Antibody variants against the Ras-associating domain of ARAP2

This site poses a mixed chemical problem: its strands expose hydrophobic side chains alongside charged ones, with helices and a polar loop nearby. Covering nonpolar surface is generally favorable, while taking polar groups out of water has a cost. The target is the Ras-associating domain of human Arf-GAP with Rho-GAP domain, ANK repeat and PH domain-containing protein 2 (ARAP2), and the binder is an antibody Fv. All structures and binding effects here are computed, and none has been tested experimentally.

Target sequence: GDLLIEVYVERKEPDCSIIIRISPVMEAEELTNDILAIKNIIPTKGDIWATFEVIENEELERPLHYKENVLEQVLRWSSLAEPGSAYLVVKRFLT

Starting design: VH: EVTLKESGPALVKPTQTLTLTCTFSGFSPGDLTIFDGWIRQPPGKALEWLANIMVTGGKVYNPSLKNRLTISKDTSKNQVVLTMTNMDPVDTATYYCARLDIKGRFVWGQGTMVTVSS VL: DIQMTQSPSSLSASVGDRVTITCLASEDVYNLLAWYQQKPGKAPKLLIYAADKLASGVPSRFSGSGSGTDYTLTISSLQPEDFATYYCQQYSSPPTTFGGGTKVEIK

Numbering runs sequentially along each chain, and binder residues are marked heavy or light. Each variant is made from the running best and compared with it.

What happens when heavy Lys59 to Phe is combined with light Pro94 to Tyr?

Prediction: The modelled interface deteriorates, so the start remains the running best. Light Tyr94 hydrogen-bonds to target Glu6 and packs against Ile19, where proline only grazed target Ser17. Heavy position 59 stays marginal. Meanwhile heavy Thr56 loses its bond to target Glu6 and its packing with Tyr8, and heavy Leu32 leaves target Ser78. These losses may outweigh the gains.

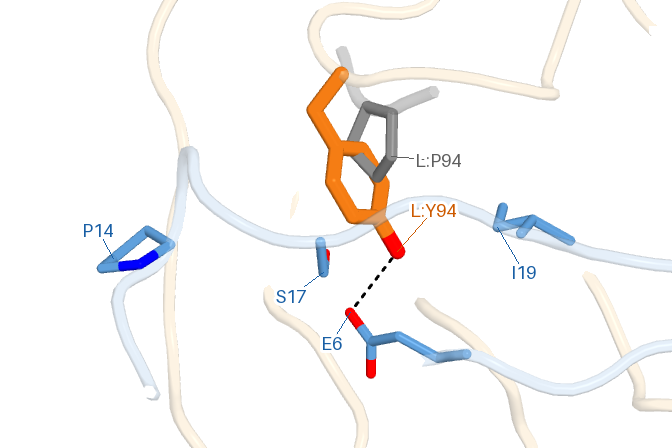
Light Pro94 to Tyr, with the old side chain gray, the new one orange, and target Glu6, Pro14, Ser17 and Ile19 blue. In every panel, a dashed line is a polar contact in that particular model; the text follows the consensus of the predictions, so the two can differ.

How does the design respond to heavy Gly58 to Asn and heavy Gly104 to Glu?

Prediction: The modelled interface improves greatly, and both mutations are carried forward. Each glycine scarcely reached the target. Heavy Asn58 now hydrogen-bonds to target Tyr8 and lies against it and Pro14. Heavy Glu104 rests on target Leu4 and forms a salt bridge with Arg21, which no longer sits close to the like charge of light Lys53. Filling both gaps with complementary polar groups probably explains the gain, though their shares cannot be separated.

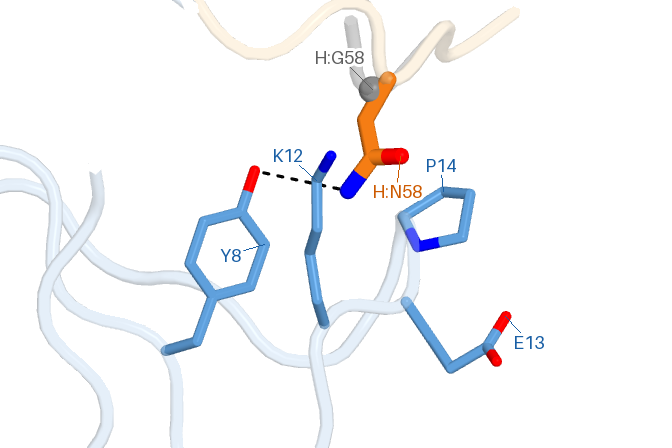
Heavy Gly58 to Asn, with target Tyr8, Lys12, Glu13 and Pro14.

What follows from heavy Leu32 to Ser with heavy Val60 to Phe?

Prediction: This pair makes the modelled interface deteriorate and is dropped. Heavy Leu32 lay against Ser78 in a target helix, whereas the small, polar serine finds no lasting contact. Heavy Phe60 covers target Pro14 and Asp15, more than valine did, but heavy Ile102 and Lys103 lose packing on the target strand at Leu4 and Leu3. Lost nonpolar contact is a plausible cause.

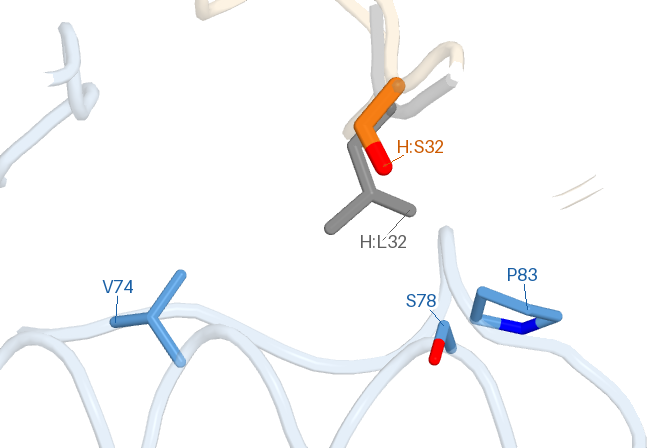
Heavy Leu32 to Ser, with target Val74, Ser78 and Pro83.

What is the effect of heavy Lys103 to Arg and light Ser92 to His?

Prediction: The modelled interface improves, making this the running best. Light His92 keeps the backbone-to-backbone hydrogen bond with target Ile19, adds another bond to that backbone, and packs against target Ile18. Heavy Arg103 touches target Leu3 as lysine did. The histidine ring, able to both pack and bond, seems the likelier contributor, but it is not tested alone.

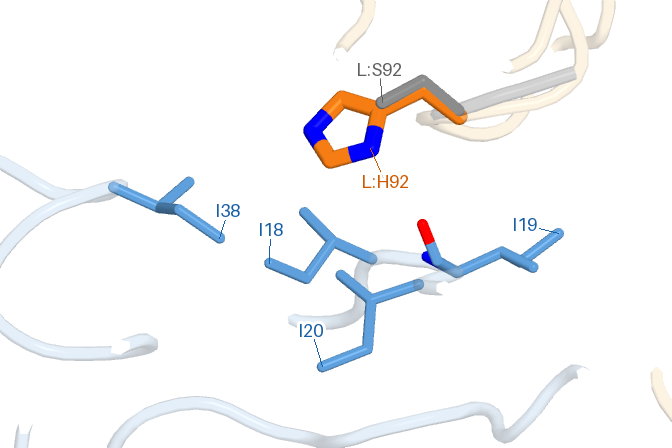
Light Ser92 to His, with target Ile18, Ile19, Ile20 and Ile38.

How do heavy Val55 to Phe and light Pro95 to Arg fare?

Prediction: Together they improve the modelled interface and join the running best. Heavy Phe55 reaches target Pro83 and Gly84, where valine made only glancing contact. Light Arg95 forms a salt bridge with Asp15 in the target loop, while proline had no steady partner. The longer reach of either side chain, or both, could be responsible.

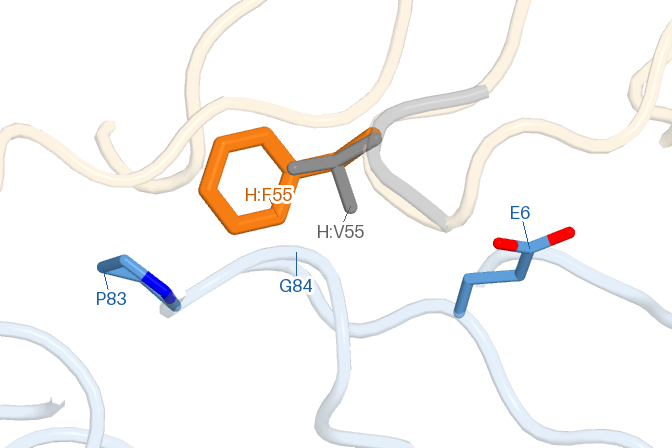
Heavy Val55 to Phe, with target Glu6, Pro83 and Gly84.

What about heavy Phe55 to Met with heavy Glu104 to Tyr?

Prediction: The modelled interface holds about level, and neither mutation is kept. Heavy Met55 retains target Pro83 but loses Gly84. Heavy Tyr104 trades the salt bridge to target Arg21 for a hydrogen bond and spreads over Asp2, Leu3, Leu4 and Arg21. Broader packing may make up for the lost charge pair.

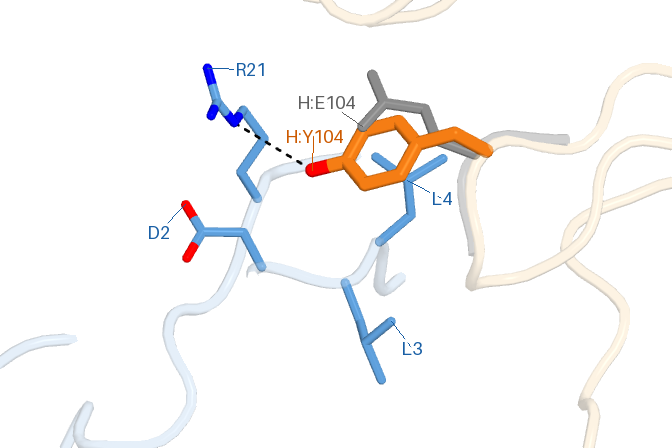
Heavy Glu104 to Tyr, with target Asp2, Leu3, Leu4 and Arg21.

What comes of heavy Gly30 to Ser and heavy Asn58 to Leu?

Prediction: Little changes in the modelled interface overall, so the running best stands. Heavy Leu58 gives up the hydrogen bond to target Tyr8 but packs along Tyr8, Lys12, Glu13 and Pro14. Heavy Ser30 settles against target Ser78, which glycine only skimmed. The added packing may offset the missing bond.

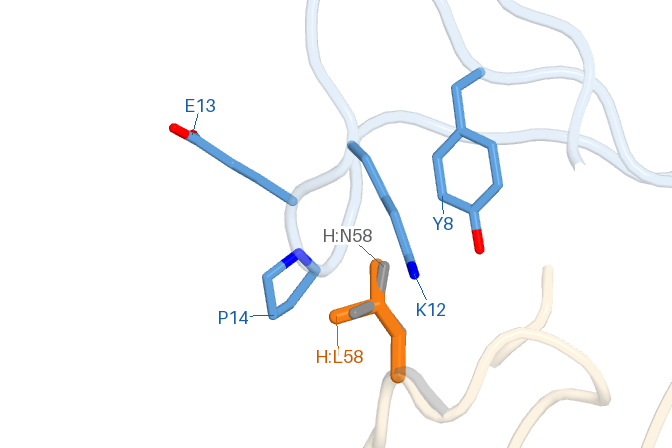
Heavy Asn58 to Leu, with target Tyr8, Lys12, Glu13 and Pro14.

What if heavy Gly30 to Ser comes with heavy Thr56 to Ser?

Prediction: The modelled interface is comparable, and the pair is set aside. Heavy Ser56 preserves threonine's contacts with target Tyr8 and Lys12 and adds a hydrogen bond to Glu6. Heavy Ser30 only brushes the target here. The extra bond brings no evident benefit, perhaps because it competes with water.

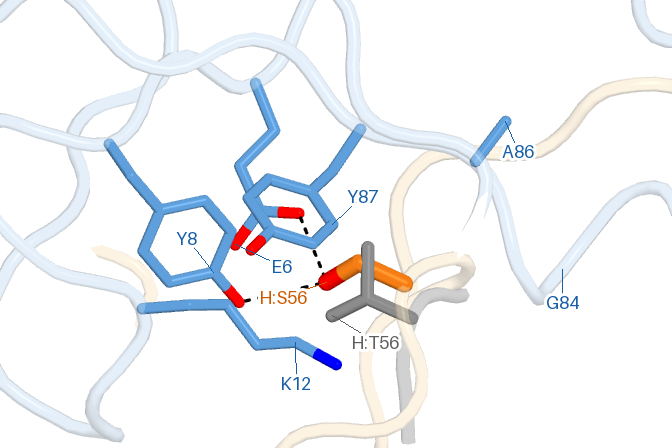
Heavy Thr56 to Ser, with target residues including Glu6, Tyr8 and Lys12.

How does a variant with heavy Thr33 to Val and light Asn31 to Asp compare?

Prediction: The modelled interface is essentially unchanged, and the running best stays. Heavy position 33 has no steady target contact with either residue. Light position 31 bonds to target Arg21 through its backbone in both forms, which may be why a new side-chain charge matters little.

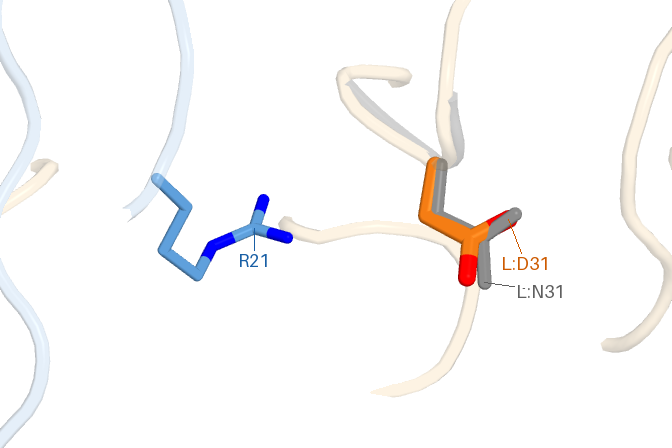
Light Asn31 to Asp, with target Arg21.

What results from pairing heavy Thr56 to Ser with light Ser93 to Tyr?

Prediction: With the modelled interface about level, neither mutation is retained. Heavy Ser56 again adds a bond to target Glu6. Light Tyr93 leans on target Ile18, where serine merely grazed Ile19. The contacts do not explain why these additions bring no gain.

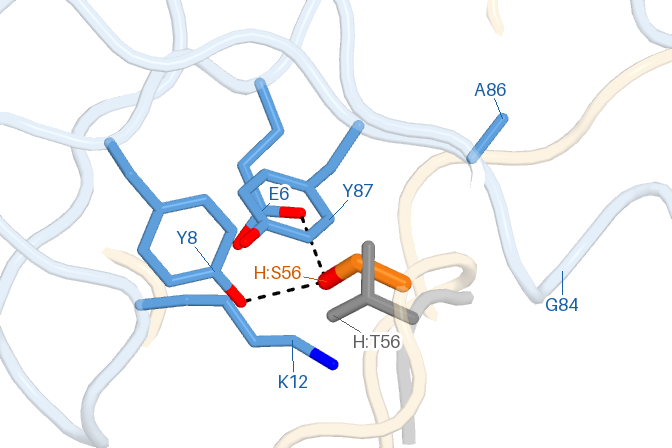
Heavy Thr56 to Ser, among target Glu6, Tyr8, Lys12, Gly84, Ala86 and Tyr87.

What do heavy Leu32 to Asn and light Arg95 to Pro do?

Prediction: The modelled interface deteriorates, and both are discarded. Heavy Leu32 packed against target Val74, Trp77 and Ser78, and asparagine holds none of them, although heavy Asp31 picks up target Ser78. Light Pro95 forfeits the salt bridge to target Asp15. Either loss could matter, but this is the second setback involving a polar residue at heavy position 32.

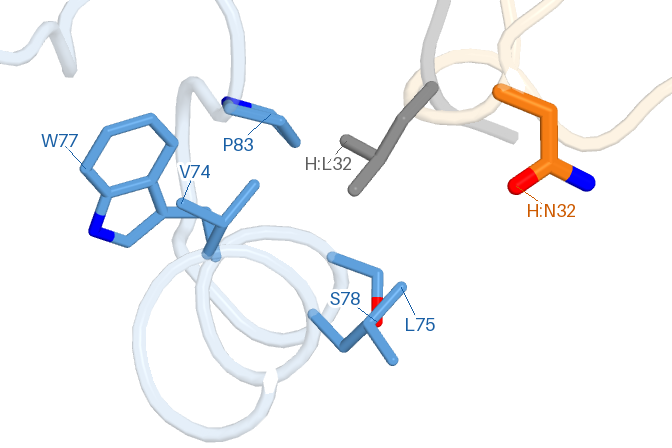
Heavy Leu32 to Asn, with target Val74, Leu75, Trp77, Ser78 and Pro83.

Where does heavy Gly30 to Asn with heavy Thr56 to Ser lead?

Prediction: The modelled interface neither improves nor deteriorates appreciably, leaving the running best in place. Heavy Asn30 finds no steady partner, where glycine had only a faint one. Heavy Ser56 gains the bond to target Glu6 but loses packing against Tyr8, possibly an even exchange.

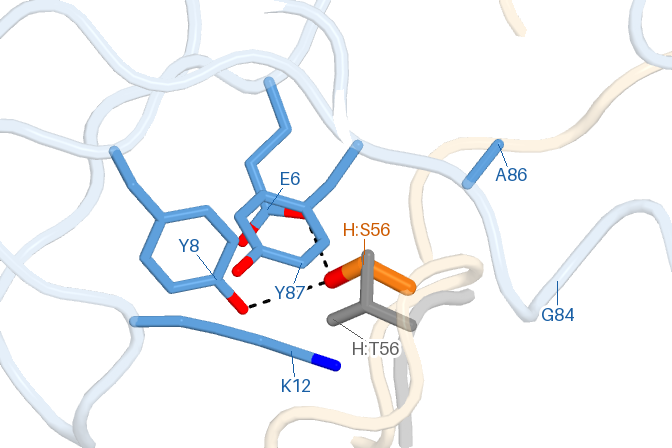
Heavy Thr56 to Ser, beside target residues including Glu6, Tyr8 and Lys12.

How do light Ala50 to Tyr and light Arg95 to Leu affect the design?

Prediction: They leave the modelled interface much the same and are not kept. Light Tyr50 packs against target Arg21, which alanine hardly reached, while light Leu95 loses the salt bridge to target Asp15. That bridge therefore seems either modest in value or replaceable by packing elsewhere.

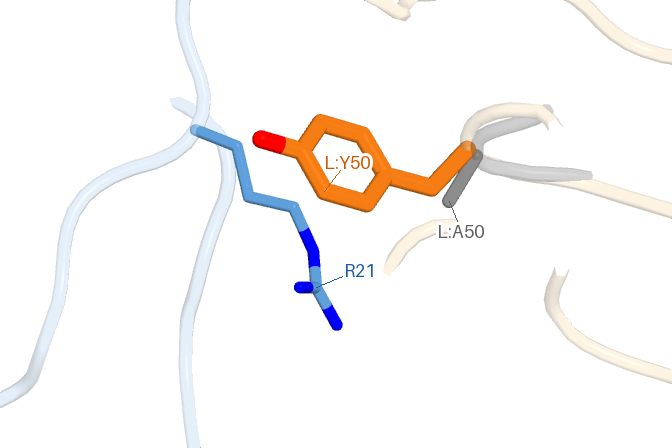
Light Ala50 to Tyr, with target Arg21.

What happens with heavy Phe55 to Leu and light Ser93 to Tyr?

Prediction: The modelled interface holds steady, so the running best remains. Heavy Leu55 covers target Pro83 and Gly84 as phenylalanine did, suggesting that an aromatic ring is unnecessary there. Light Tyr93 again adds contact with target Ile18 without evident benefit.

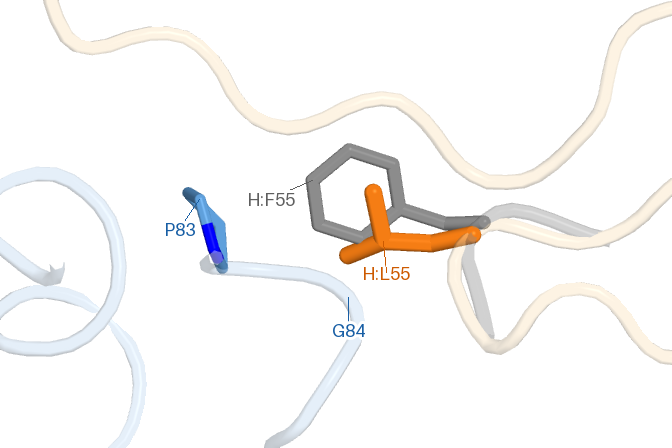
Heavy Phe55 to Leu, with target Pro83 and Gly84.

The best design overall carries heavy Val55 to Phe, Gly58 to Asn, Lys103 to Arg and Gly104 to Glu, with light Ser92 to His and Pro95 to Arg. Its modelled interface improves greatly on the start and is predicted with confidence.

Final design: VH: EVTLKESGPALVKPTQTLTLTCTFSGFSPGDLTIFDGWIRQPPGKALEWLANIMFTGNKVYNPSLKNRLTISKDTSKNQVVLTMTNMDPVDTATYYCARLDIRERFVWGQGTMVTVSS VL: DIQMTQSPSSLSASVGDRVTITCLASEDVYNLLAWYQQKPGKAPKLLIYAADKLASGVPSRFSGSGSGTDYTLTISSLQPEDFATYYCQQYHSPRTTFGGGTKVEIK

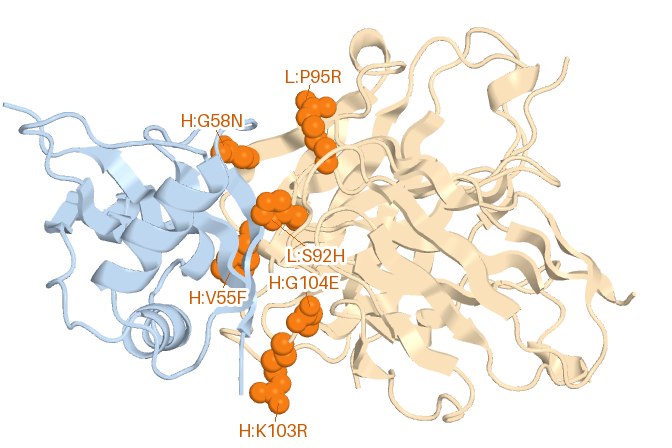
The final complex, with the target pale blue, the binder pale orange, and side chains that differ from the start as orange spheres.

The predictions favor a binder that covers target Leu4, Ile5 and Ile19 with nonpolar or aromatic side chains, here heavy Ile34, Phe35 and Leu100 and light Tyr91, although no variant changes these. Backbone hydrogen bonds from heavy Ile102 and light His92 fasten the same strands, and the histidine also packs against target Ile18. On the helices, the models favor leucine at heavy position 32 and a sizeable hydrophobic residue at heavy position 55, where Phe, Met and Leu appear comparable.

Around this core, the predictions favor side chains long enough to reach a partner: Asn or Leu at heavy position 58 for target Tyr8 and Pro14, and Glu or Tyr at heavy position 104 for target Leu4 and Arg21. Light Arg95 suits target Asp15 but appears dispensable, and either Thr or Ser at heavy position 56 bonds to target Tyr8. Bearing in mind that every mutation comes in a pair, the models argue against small polar residues at heavy position 32, and against added bulk, such as light Tyr94, when existing contacts are lost along with it.